The target was pyridoxamine 5'-phosphate oxidase.

Target sequence: MDSSEFQRALDASEELRITVTGRKTGREHSTPVWFVREGKAILLLPVSGSKNQWYKNVLKSNRIKISSGKLSLELSARPITDPKKVATVADKFRKKHGAADVKKYYSVFNAAVELTLP

Starting minibinder sequence: MIIREKTDGGSSILIIKPLTDGKLKLIVIAEYIDNNSPYKFKERRRFSAIFEAPDLEDVVDVLQHLIMYLKKYSNNESLVESLDKLLKKVEKLV

Predicted structure:
Amino acid sequence: MDSSEFQRALDASEELRITVTGRKTGREHSTPVWFVREGKAILLLPVSGSKNQWYKNVLKSNRIKISSGKLSLELSARPITDPKKVATVADKFRKKHGAADVKKYYSVFNAAVELTLP
Amino acid sequence: MIIREKTDGGSSILIIKPLTDGKLKLIVIAEYIDNNSPYKFKERRRFSAIFEAPDLEDVVDVLQHLIMYLKKYSNNESLVESLDKLLKKVEKLV
């Protein structure tokens, strides 16, 4: 699948589905998450920060599948812990999803994840 | 496994049943106060949902996502608080 086709699907969506490997069981965990796309970068922001379960799973196994509709792609995840970079990601989430909603749903801003489309 | 919390609306219950393939069936039941009632008395209401999860850690993500959606679409503080208490108890188990 061409990454351009996946990019167009993402641009039409507010959520994507991530599938990660459970760090204790090895079983697949799949959940919808908000995201922000900037060029080939896809930014994810765990709602409970570094204590979030899927984030902890990413730290152990950085292979992540992202899905939108029928399209899916496996990527390597890069954790972000630099406070300035995390704050920048949070600002981008506020711009896309609204500052009020981000304040309502997100409790901690201490971690983010970057994925890079091929 | 049964996780129970007392709330102002009654009780919140999470039932976790193992399935034959090792996955988990989750039954969420929450009694809550309808703060949007047009009457002068509070109405007690019931929320229920059924999910599957591959293991206990994913139950946390399932509940967290459910709470996020209920905050956005229900905006009933009593319901959200009832489920958040269940989430916090499950988080202690993982």

Every structure and binding outcome described here was computed, and none was measured.

Round 1 tried E57D+D58E, and predicted affinity was far lower. In the starting binder's helix, Glu57 formed a salt bridge with target Lys24, and Asp58 rested against target His29. The variant could not be placed reliably on the target. Both charges were preserved, so side-chain length probably mattered, though neither edit could be blamed individually.

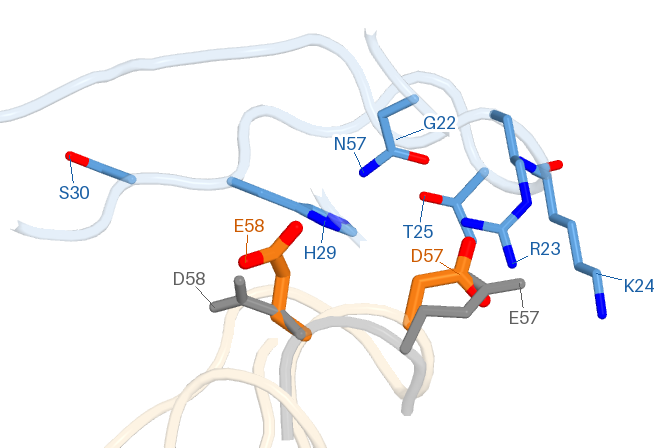
E57D+D58E is overlaid on the earlier pose near target Lys24 and His29, with old side chains gray, new ones orange and target residues blue. In every panel, a dashed line is a polar contact in that particular model; some don't hold up in repeat predictions, and the text doesn't count them.

In round 2, D58H alone was predicted to bind much worse. Histidine replaced the small acid beside target His29 with a larger, mostly neutral ring. No dependable complex emerged in this background, so there were no new contacts to explain the loss.

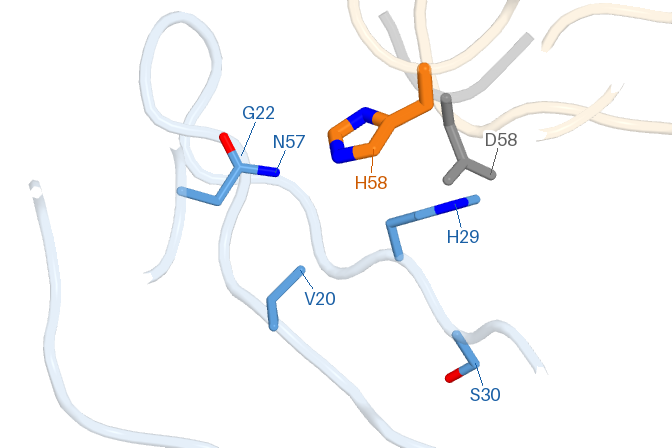
D58H is shown beside target His29 and Ser30.

Round 3 made the edit Y69R, which sharply reduced predicted binding. Binder Tyr69, on the helix, had no consistent contact with the target, yet arginine there left the binding mode uncertain. The contacts did not account for this.

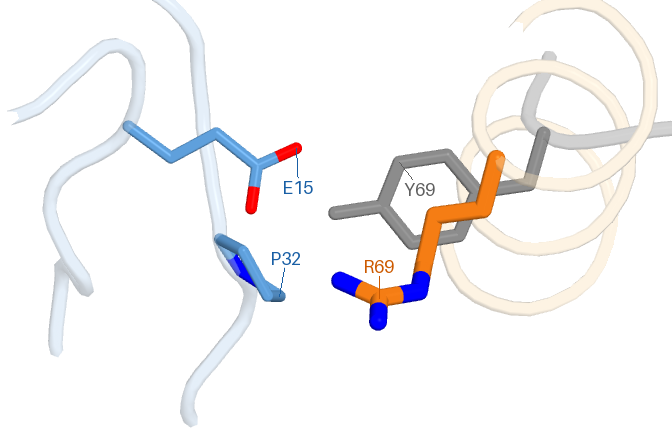
Y69R is shown with target Glu15 and Pro32.

With D61H+K72R in round 4, predicted affinity was much lower. Binder Asp61 had touched target Gln53 and hydrogen-bonded to the backbone of target Trp54, while binder Lys72 lay against target Tyr105. The variant had no reliable placement. Losing a carboxylate suited to accepting a backbone hydrogen bond was a plausible cause, but the edits were not separated.

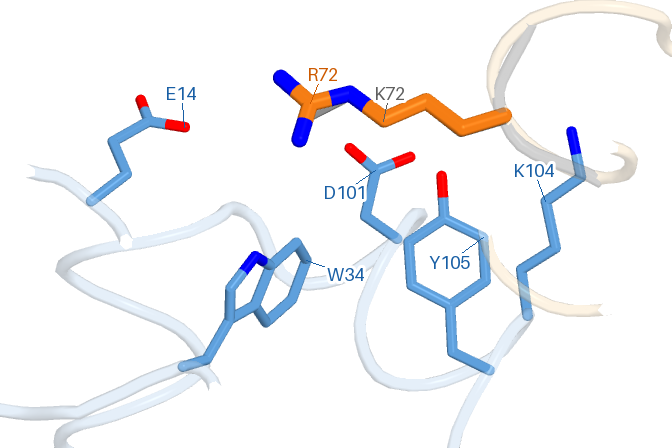
K72R is overlaid on the earlier pose near target Asp101, Lys104 and Tyr105.

Round 5 combined P54L+Y69R and was predicted to bind far worse. Pro54, in a binder loop, had sat against target Arg27 and His29, with a hydrogen bond from its backbone to Arg27. No trustworthy complex was obtained. Because Y69R alone had done similar damage, this said little about leucine.

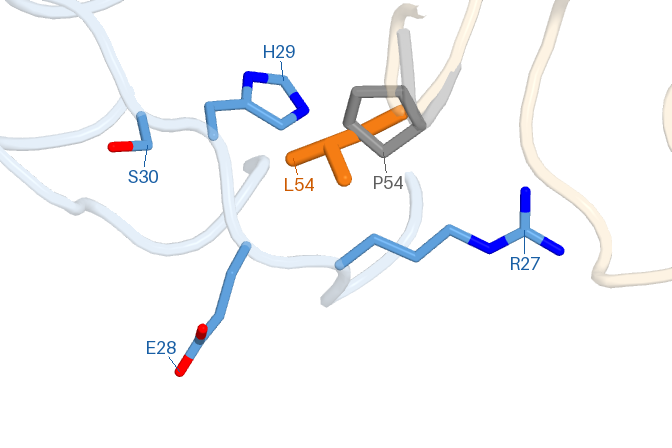
P54L is overlaid on the earlier pose near target Arg27 and His29.

In round 6, D55M greatly reduced predicted binding. The binder's loop residue Asp55 had nestled against target Thr25 and His29 and hydrogen-bonded to both. Methionine's nonpolar side chain is a poor substitute for such bonds, which may explain why the variant found no clear position.

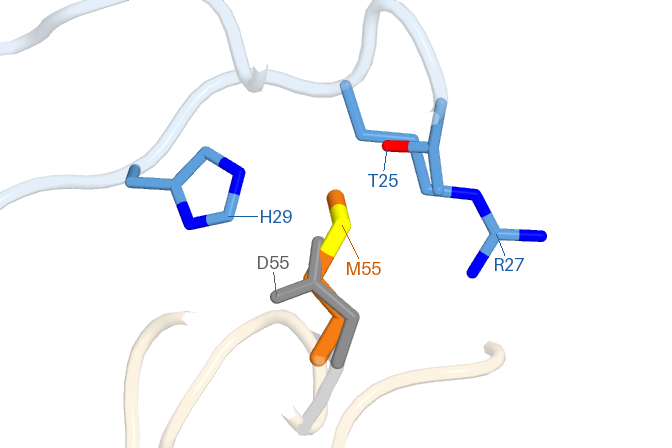
D55M is shown among target Thr25, Arg27 and His29.

R45K, in round 7, left predicted binding essentially unchanged. Neither arginine nor lysine at this binder strand position made lasting contact with the target, and the positive charge was conserved. The starting design remained the current lead.

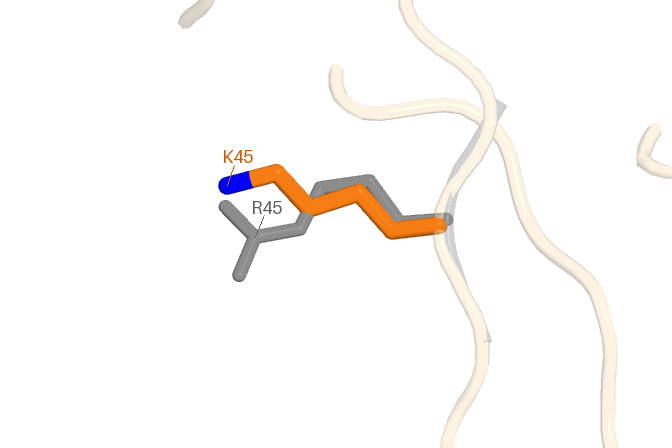
R45K is shown with no target residue close enough to draw.

Round 8 tested D55T, and predicted affinity was far lower, with no convincing bound arrangement. Threonine can form hydrogen bonds, but it is neutral and branches close to the backbone. It probably could not reproduce the way aspartate engaged target Thr25 and His29.

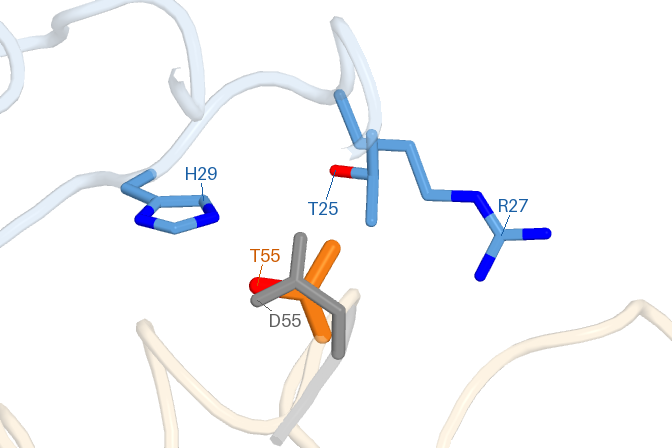
D55T is overlaid on the earlier pose near target Thr25, Arg27 and His29.

Round 9 introduced P54E, and predicted binding improved. Like proline, binder Glu54 lay against target Arg27 and His29, but it formed a salt bridge with Arg27. The backbone hydrogen bonds from binder positions 22 and 54 to that arginine disappeared. Binder Asp61 also came to rest against target Trp54, while losing its hydrogen bond to that residue's backbone and its contact with target Gln53. The new charge pair apparently outweighed these losses, and the variant became the current lead.

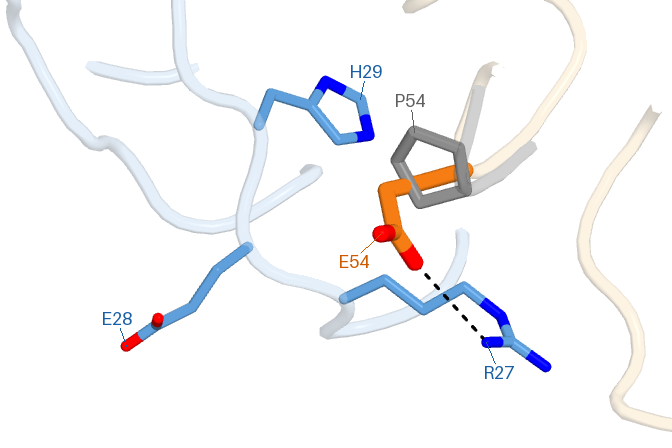
P54E is shown beside target Arg27, Glu28 and His29.

In round 10, E57I+D58I was predicted to bind worse than the current lead. Binder Glu57 had paired with target Lys24, and binder Asp58 had touched target His29. The binder now adopted a different pose, with Ile57 against target His29, Thr31, Gln53 and Trp54, and Ile58 against target Thr31. This nonpolar contact seemingly did not make up for the lost salt bridge and the altered fit.

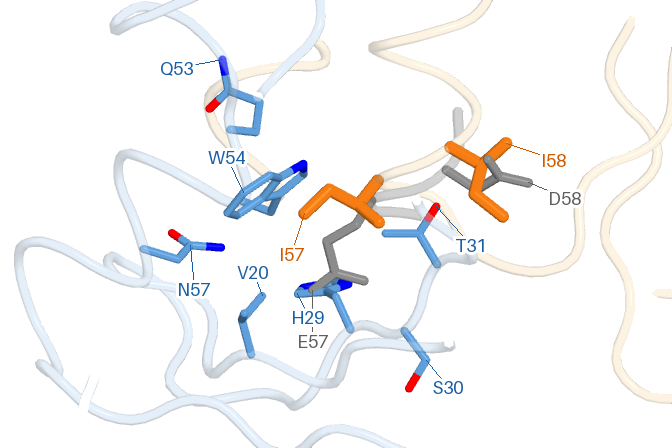
E57I+D58I is shown near target His29, Thr31, Gln53 and Trp54, with the old binder overlaid on the new pose.

E57A followed in round 11 and gave a much lower predicted affinity. Alanine had neither the reach nor the charge to pair with target Lys24, and the binder's placement became uncertain. Together with the aspartate and isoleucine variants, this suggested that position 57 needed a long acidic side chain.

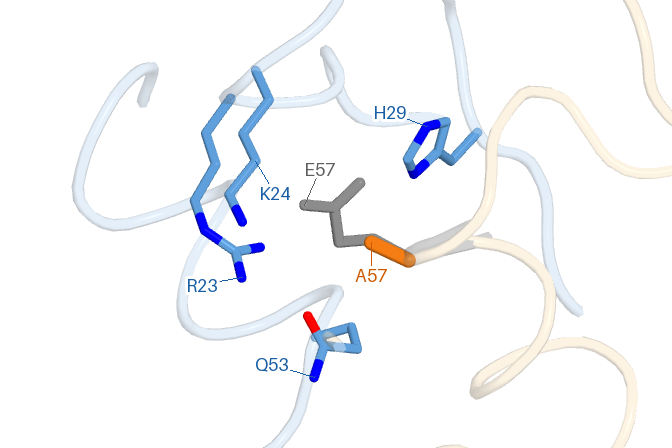
E57A is overlaid on the earlier pose near target Arg23 and Lys24.

Round 12 returned to Y69R, now alongside Glu54, and predicted binding was about the same. Like tyrosine, Arg69 made no persistent target contact. Elsewhere, binder Lys72 gained contact with target Tyr105, and binder Asp61 lost contact with target Trp54. The edit was not kept, but the contrast with round 3 showed how much an outcome could depend on the surrounding sequence.

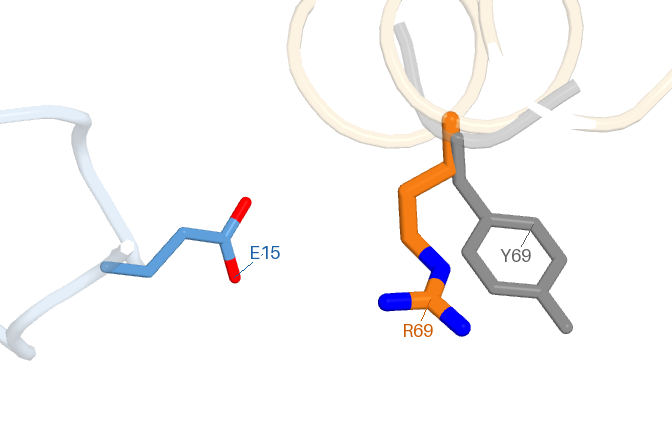
Y69R is shown with target Glu15.

With E54Y in round 13, the design was predicted to bind far worse. Tyrosine offered a broad ring but no negative charge for target Arg27, and no reliable complex resulted. Since uncharged proline had supported a defined pose, the ring's bulk may have added to the cost of losing the salt bridge.

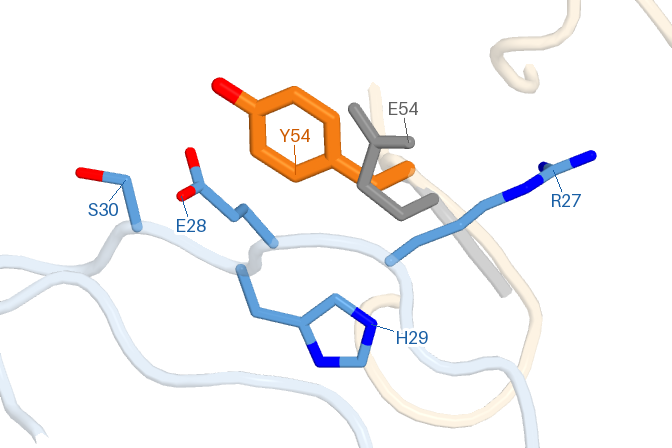
E54Y is shown beside target Arg27, Glu28 and His29.

In round 14, D55N strongly reduced predicted binding and left the pose unresolved. Asparagine is nearly the same size as aspartate, but it is neutral and exchanges one acceptor oxygen for a donor group. The hydrogen bonds to target Thr25 and His29 therefore seemed to depend on the carboxylate itself.

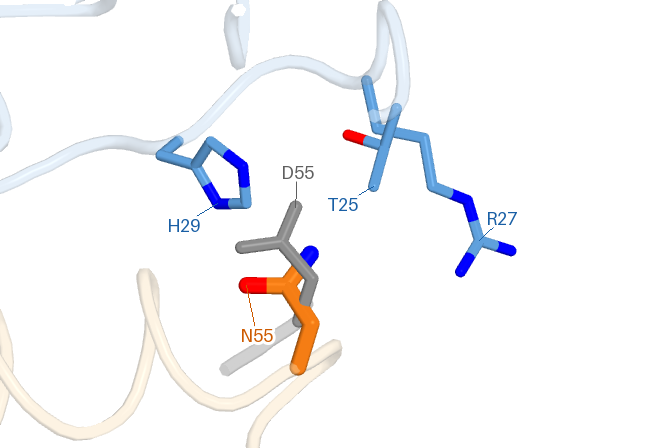
D55N is shown among target Thr25, Arg27 and His29.

Round 15 paired D55S+H65M, and predicted affinity was again far lower. Besides removing Asp55, this replaced the binder's helical His65, which in the current lead hydrogen-bonded to target Glu15 and leaned on target Pro32. The variant could not be positioned with confidence. Earlier results suggested that losing Asp55 was enough, so the effect of Met65 remained unknown.

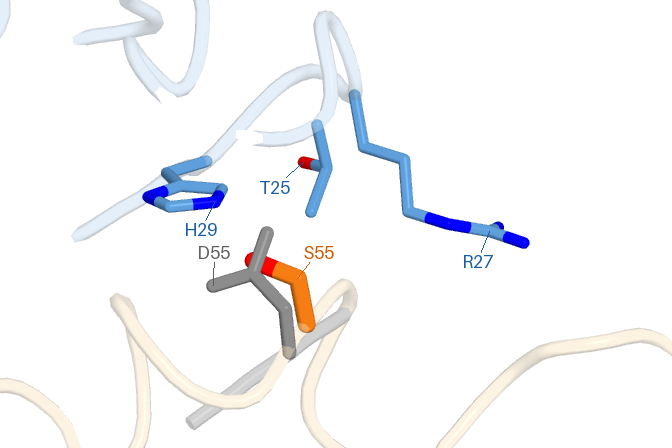
D55S is overlaid on the earlier pose near target Thr25, Arg27 and His29.

Round 16 combined D58H+Y69R, and predicted affinity was far higher. Binder His58 kept the contact with target His29 and added a hydrogen bond to the backbone of target Ser30, whereas binder Arg69 only grazed target Glu15. Binder Asp61 also settled against target Thr31, and binder His65 against target Glu15. Both edits were kept.

Y69R alone had changed little in round 12, so the comparison pointed to His58, whose ring could plausibly both lie against the target strand and reach its backbone. Yet D58H had been very harmful in round 2. Its benefit evidently depended on Glu54, Arg69 or both, perhaps because Glu54 held the binder against that same strand.

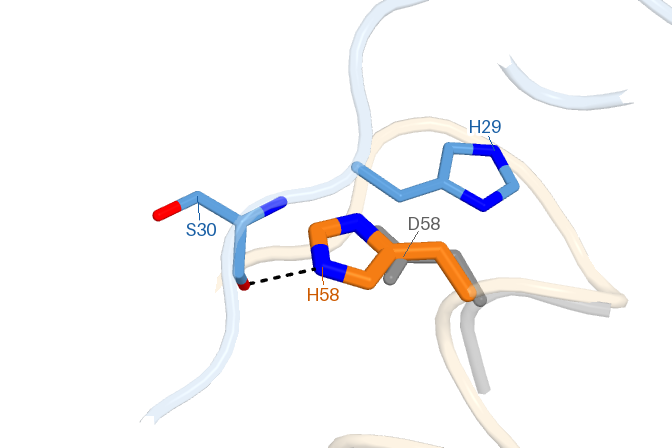
D58H is shown beside target His29 and Ser30.

The best design overall carried P54E+D58H+Y69R. It was predicted to bind far better than the start, with a confidently modelled interface.

Final sequence: MIIREKTDGGSSILIIKPLTDGKLKLIVIAEYIDNNSPYKFKERRRFSAIFEAEDLEHVVDVLQHLIMRLKKYSNNESLVESLDKLLKKVEKLV

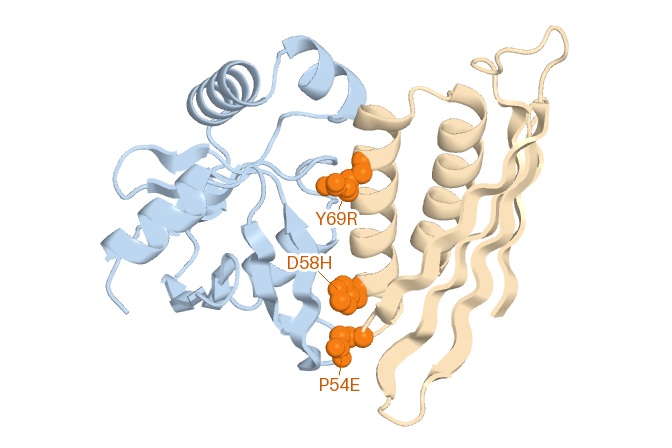
The whole final complex is shown with the target pale blue, the binder pale orange and the side chains that differ from the start as orange spheres.

For this target, the predictions favored a precisely arranged acidic patch facing the stretch from target Arg23 to His29. Binder Glu54 paired with target Arg27, binder Asp55 hydrogen-bonded to target Thr25 and His29, and binder Glu57 formed salt bridges with target Arg23 and Lys24. Next to this patch, they favored histidine at position 58 to reach the backbone of target Ser30, a benefit seen with Glu54 and Arg69 present.

The rest of the modelled interface ran along the binder helix. Nonpolar Val60 met target Gln53, and Met68 lay against target Trp34 and Tyr105. The polar side chains Asp61, Gln64 and His65 hydrogen-bonded to the target's Trp54 backbone, Asn52 and Glu15, respectively. Binder Lys71 reached the backbone of target Lys104, and binder Lys72 paired with target Asp101. These positions were edited only in pairs or not at all, so their preferences were less certain.

The predictions argued against replacing Asp55, even with a similar polar residue, against shortening or neutralizing Glu57, against tyrosine at position 54, and against making positions 57 and 58 hydrophobic together. Along this part of the target, they favored side chains with matching charge, reach and hydrogen-bond geometry over added nonpolar surface.